Engineer: The target is a 4-fold beta flower domain-containing protein from Anaerovorax sp. IOR16.

Target sequence: MTKLWTWSGKFFGYRDGDNLWTYTGNHIGKLKGDIVFDKTGMYIGEIKSEKRLIFHMSHINRTLSPFSPHPRRATISRYSDYPGYAMYAGYKDFDYKKYLE

Starting minibinder: GYTRKDLRELKRLYAAAVAAGESDFADTLHDLQFAISFFMSDPSDPERRRALRDALRAAKKKYGDKFDKVMRRVERRRRQ

The predicted pose of the binder on its target:
């Protein structure tokens, strides 16, 4: 298990093998390497700097086979936020809010 | 086995540790929450059972009686 924050420093959840989970227990993504895809197989972001989720605007056309999410897991505590990193050209922060509902 | 009631109490104790500035202990309680959530998703998996046992042993080794107090409190709340 690896804890994950957004580029702006918001605690999001964790990586468990090739699966991305929110701390609220939702299986929202699969990983191929550090590239994150949603259940429809659409690129939604990537891991950069070991533990940070970010969105690379030129990678939006990457795809994976669709998948059925695993059942919801029990919610754990929201871990402390980290300081945000300066944004790179061609990137934007991971769009995390819709996954934490 | 462990239940959502146990996790709820551990979340309360985590918040208290954070508020008290006990960041290392809070981290240990957070790691325990993860191990319990992972175990609850498939209690029959020997690997998940072992991971939970190892997390409990590590917390006991590091915090001793302080950790025992936490677990007695979790057990007490479970019975209510």

Analyst: All structures and binding changes here are computed predictions, not lab measurements.

Engineer: Can the K11G/F34H/R48F candidate out-bind the starting design?

Analyst: No, it is predicted to fall far short, with no reliable pose. The binder's Lys11, on helix 1, rested against target Ile76, and Phe34, on helix 2, against target Met1 and Tyr14. Losing that nonpolar contact may outweigh removing helix 3's Arg48 from beside the like-charged target Arg73.

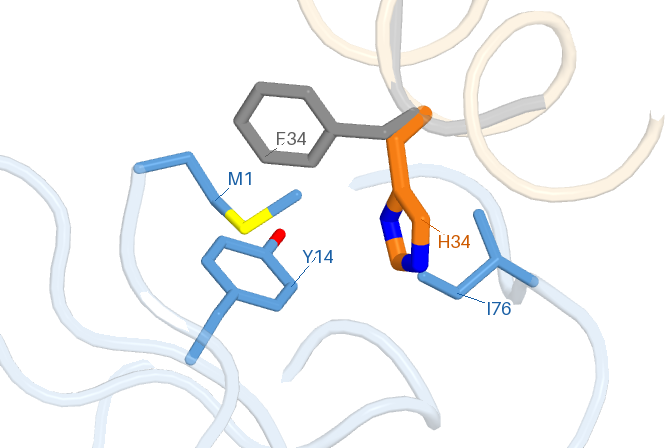
F34H overlaid on the earlier pose near Met1, Tyr14 and Ile76, with the old side chain gray, the new orange and target residues blue. Only one of the repeated predictions is pictured each time, with dashes for its possible hydrogen bonds; a bond that most other predictions lack is treated as absent in the text.

Engineer: Does K11H/Q33I/F34M make a better or a worse binder?

Analyst: A much worse one, the prediction says, with no clear placement. Besides disturbing the same Lys11 and Phe34 contacts, it removes Gln33's hydrogen bonds to target Ser77, which isoleucine's side chain cannot make.

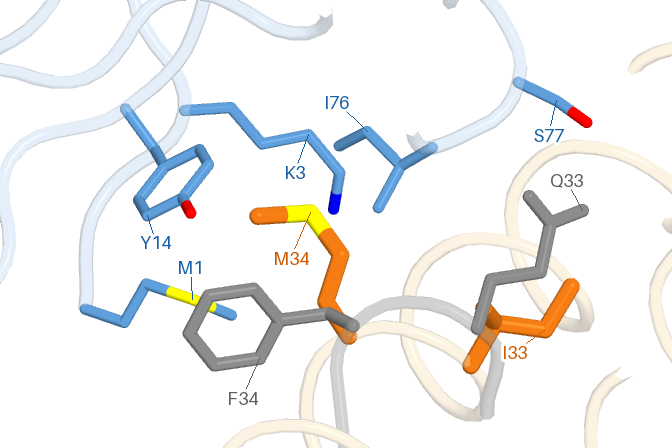
F34M and Q33I near target Met1, Tyr14, Ile76 and Ser77.

Engineer: Claim: F38V/F39I/S41D and the starting design bind about equally. True or false?

Analyst: False; the candidate is predicted to bind far better and becomes the running best. On helix 2, Phe38 only grazed target Asp16 and Arg73, whereas the smaller valine sits against Met1. Asp41 keeps serine's contact with Arg73 and adds a salt bridge, while position 39 stays off the interface. Binder Asp27 also gains a salt bridge to target Lys3, and Met40 meets target Ala74. Better fit and charge pairing may both contribute.

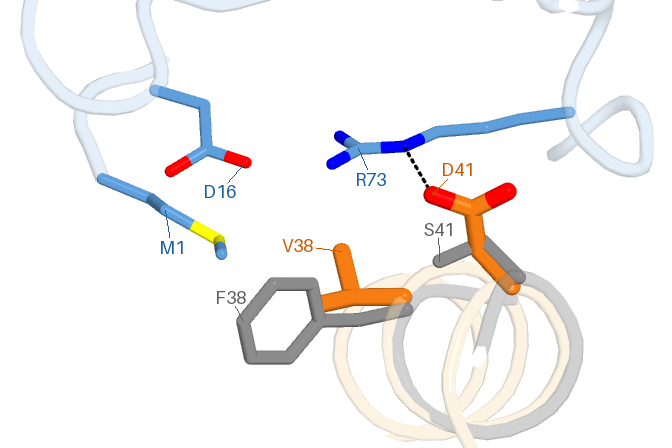
F38V and S41D with target Met1, Asp16 and Arg73.

Engineer: Is K11V/Y14W/H30Q likely to make the binder stickier?

Analyst: No, likely far less sticky, and its pose is uncertain. Lys11 and His30 hydrogen-bonded to the target backbone at Thr75 and Ser77, and binder Tyr14 leaned on Ser77. His30 also touched target Lys3, Phe11 and Tyr79. The swaps probably loosen the hold on this loop.

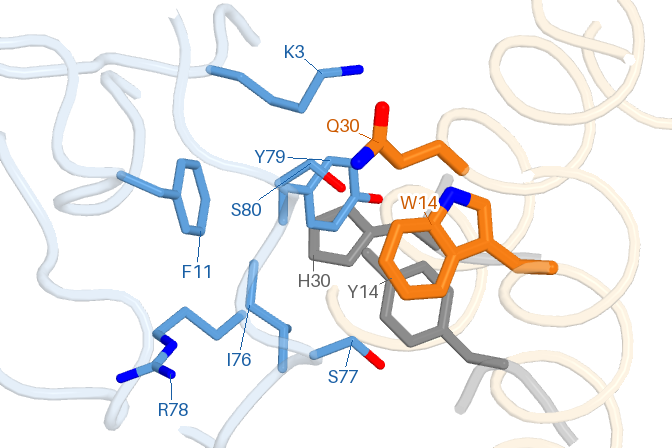
H30Q and Y14W near target Lys3, Phe11, Ser77 and Tyr79.

Engineer: Evaluate D27G/H30R/F34Y: better, worse or equivalent?

Analyst: Far worse in the prediction, without a dependable pose. Glycine gives up Asp27's bonds to target Lys3 and Tyr79, arginine could bring positive charge near Lys3, and tyrosine adds a hydroxyl to Phe34's nonpolar contact. Any could be responsible.

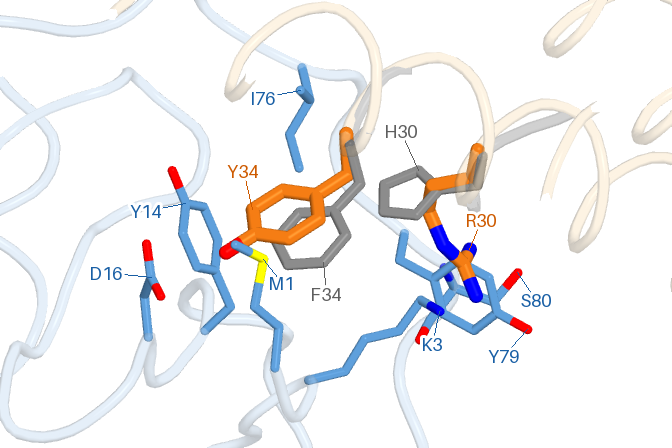
H30R and F34Y overlaid on the earlier pose near target Met1, Lys3, Tyr14 and Tyr79.

Engineer: Following H30Y/F34W/D41S, how does the binder compare with the running best?

Analyst: It is predicted to bind better and takes over as the running best. Tyr30 keeps the hydrogen bond to target Ser77's backbone and trades Phe11 for Met1 and Ile76. Trp34 retains target Met1 and Tyr14 and adds Asp16 and Ile76. The salt bridges from binder positions 27 and 41 go, but Arg48 pairs with target Asp16 and Val38 now meets Arg73. The larger rings plausibly compensate by covering more surface.

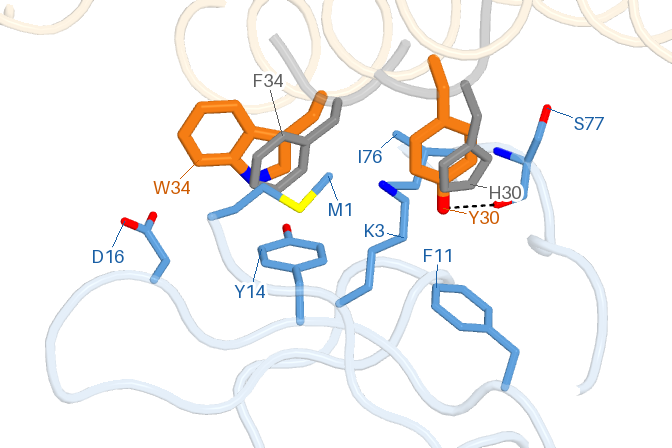
H30Y and F34W with target Met1, Tyr14, Asp16, Ile76 and Ser77.

Engineer: Can Y14F/S41A/R48L out-bind the running best?

Analyst: No, its predicted binding is far weaker, with no settled pose. Leucine forfeits Arg48's salt bridge to target Asp16, and binder Tyr14, beside target Ser77, loses its hydroxyl. Ser41 hardly touched the target, so the other two are likelier causes.

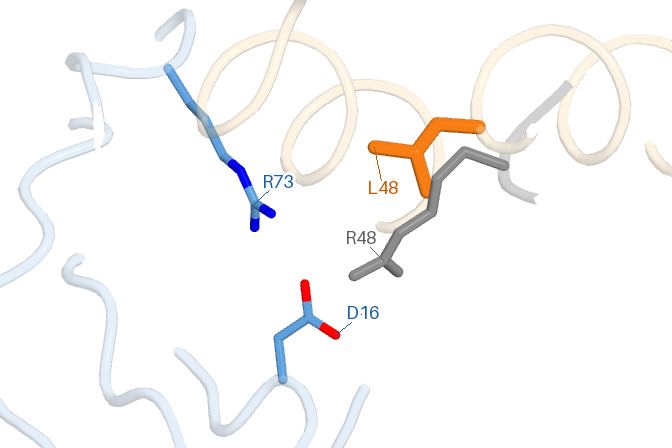
R48L overlaid on the earlier pose near target Asp16 and Arg73.

Engineer: Does Y30L/Q33R/V38I improve or weaken the binder?

Analyst: It greatly weakens predicted binding and leaves the placement unresolved. Leucine lacks Tyr30's broad ring, arginine may be too long for Gln33's hydrogen bonds to target Ser77, and isoleucine adds bulk where Val38 met target Arg73.

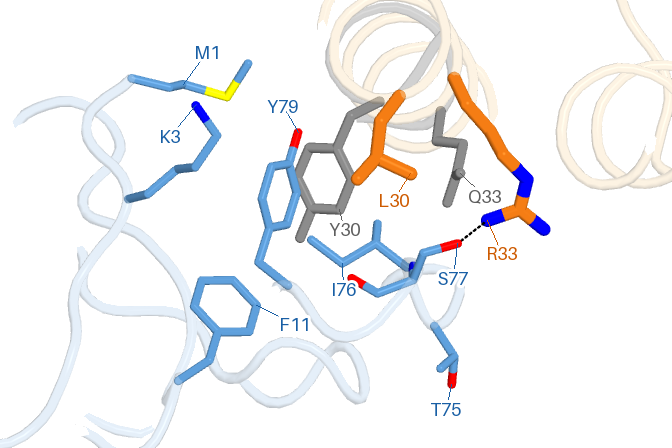
Y30L and Q33R near target Met1, Lys3, Ile76 and Ser77.

Engineer: Claim: Y30Q/D31G/Q33N binds about as well as the running best. True or false?

Analyst: False; it is predicted to bind far worse, with no trustworthy pose. Tyr30's ring goes, and asparagine may be too short to reach target Ser77 as Gln33 did. Asp31 only brushed the target, but glycine could destabilize helix 2.

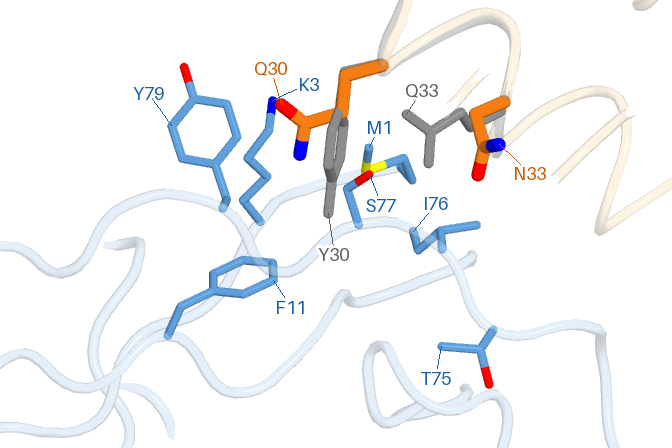
Y30Q and Q33N overlaid on the earlier pose near target Ile76, Ser77 and Tyr79.

Engineer: Is D27Y/Q33Y/W34F likely to be stickier?

Analyst: No, likely much less sticky, and the modelled binder relocates. Position 27 leaves target Tyr79 for Phe55 and Lys92, Tyr33 meets target Met42, and Phe34 meets Asp38 and Met42. Phenylalanine suited the original site earlier, so losing the Asp27 and Gln33 hydrogen bonds may matter more.

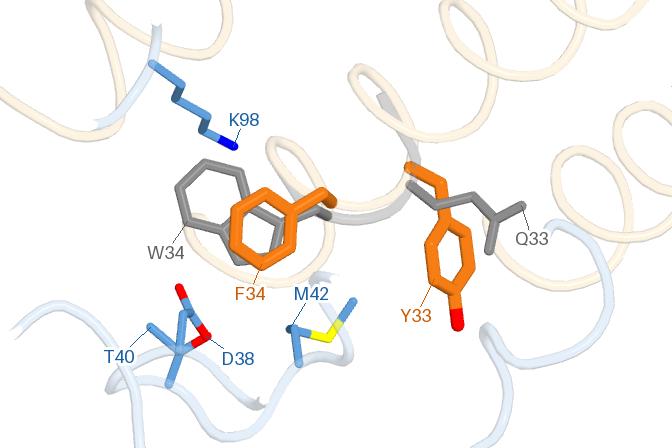
W34F and Q33Y near target Asp38 and Met42, with the old binder overlaid on the new pose.

Engineer: Evaluate L7F/D27H/Q33N: better, worse or equivalent?

Analyst: Much worse by prediction, again in a different pose. Helix 1's Leu7 skimmed target Ala74 and Thr75; Phe7 instead lies on Thr40 and Met42. His27 hydrogen-bonds to target Met57's backbone, and Asn33 grazes Met42. These contacts apparently cannot replace those with Ser77 and Tyr79.

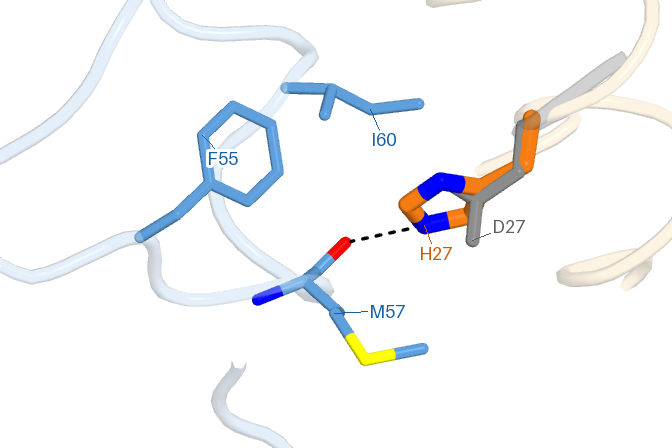
D27H near target Phe55, Met57 and Ile60, with the old binder overlaid on the new pose.

Engineer: Following L7R/D27P/W34N, how does the binder compare?

Analyst: Its computed binding is far worse, with no firm pose. Arginine adds charge at the interface edge, proline removes Asp27's bond to target Tyr79 and may distort helix 2, and asparagine cannot cover Trp34's patch.

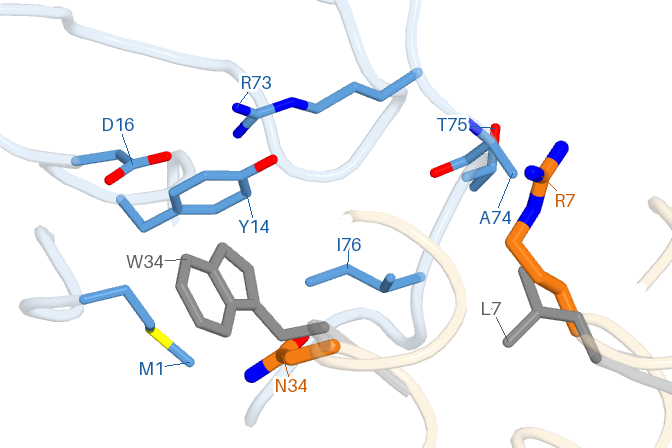
W34N and L7R overlaid on the earlier pose near target Met1, Tyr14, Ala74 and Ile76.

Engineer: Can Y30W/D31R/W34Y out-bind the running best?

Analyst: No, it falls far short in the prediction and finds no convincing pose. Positions 30 and 34 stay aromatic, so ring shape may matter, but Arg31 could also repel target Lys3.

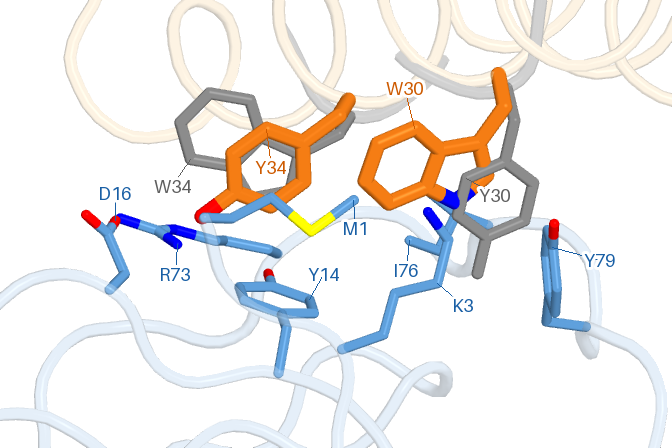
Y30W and W34Y overlaid on the earlier pose near target Met1, Lys3, Tyr14 and Ile76.

Engineer: Does Y30N/Q33T/V38W give a better or a worse binder?

Analyst: A far worse one, as modelled, with uncertain placement. Shorter side chains at 30 and 33 probably lose their grip on target Ile76 and Ser77, while Trp38 may crowd target Arg73.

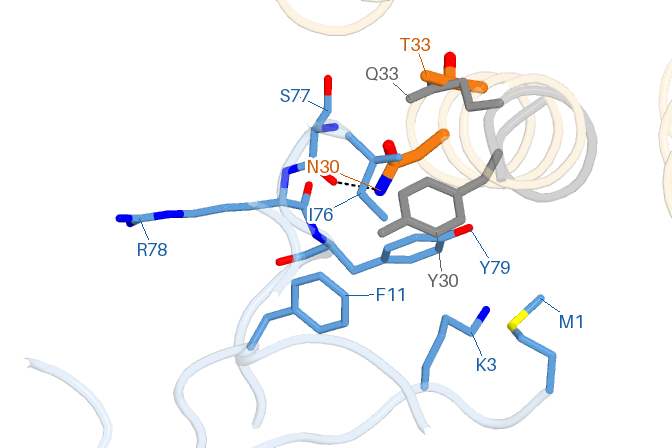
Y30N and Q33T near target Ile76, Ser77 and Tyr79.

Engineer: Claim: L7V/K11L/V38A binds about as well as the running best. True or false?

Analyst: False; predicted binding drops sharply, and no clear pose emerges. Leucine cannot reproduce Lys11's hydrogen bond to target Thr75's backbone, and alanine offers Arg73 less surface than Val38. Leu7's slight contact explains little.

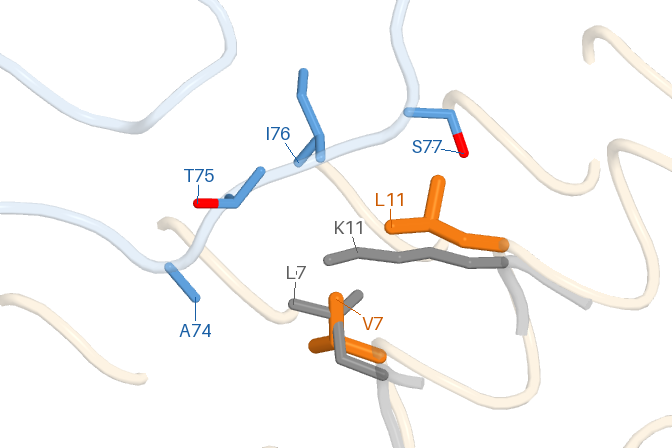
K11L and L7V overlaid on the earlier pose near target Ala74, Thr75 and Ile76.

Engineer: Is L7R/D27P/M40K likely to be stickier?

Analyst: No, likely far less sticky, with no reliable placement. Asp27's bond to target Tyr79 goes, and lysine puts charge where Met40 lay against target Ala74, possibly unwelcome beside Arg73. Arg7 adds further positive charge near that loop.

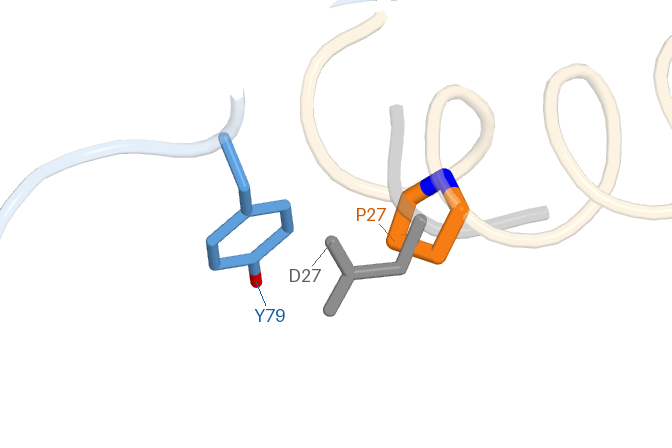
D27P overlaid on the earlier pose beside target Tyr79.

Engineer: Which design comes out best?

Analyst: The one carrying H30Y/F34W/F38V/F39I, with position 41 back to serine. It has a confident modelled interface and is predicted to bind far better than the start.

Final sequence: GYTRKDLRELKRLYAAAVAAGESDFADTLYDLQWAISVIMSDPSDPERRRALRDALRAAKKKYGDKFDKVMRRVERRRRQ

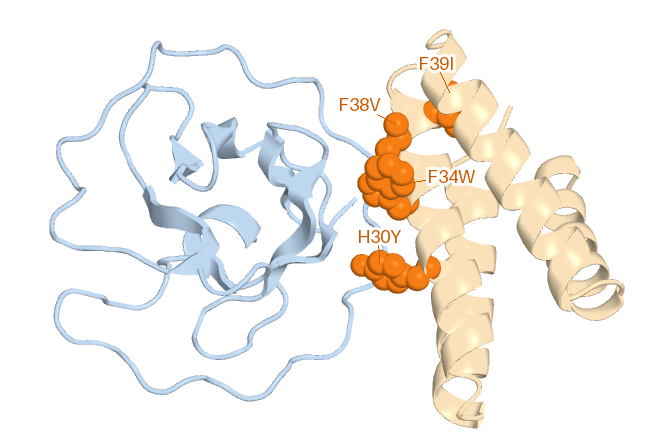
The final complex, with the target pale blue, the binder pale orange and side chains differing from the start as orange spheres.

Engineer: What does this target want from a binder?

Analyst: Swaps came in threes, so individual roles are inferred. The predictions favor Tyr30 and Trp34 on helix 2, spanning target Met1, Ile76 and nearby strand residues. They favor hydrogen bonds along the target's loop, from Lys11 to Thr75, Gln33 to Ser77 and Asp27 to Tyr79, with binder Tyr14 resting on Ser77. Compact Val38 suits target Arg73, Ser37 and Met40 cover Ala74, and Arg48 pairs with Asp16. An acid at 41 appears optional.

They disfavor combinations that strip those hydrogen bonds, shrink the two rings, add bulk at 38, put glycine or proline in helix 2, or bring more positive charge near target Lys3 and Arg73.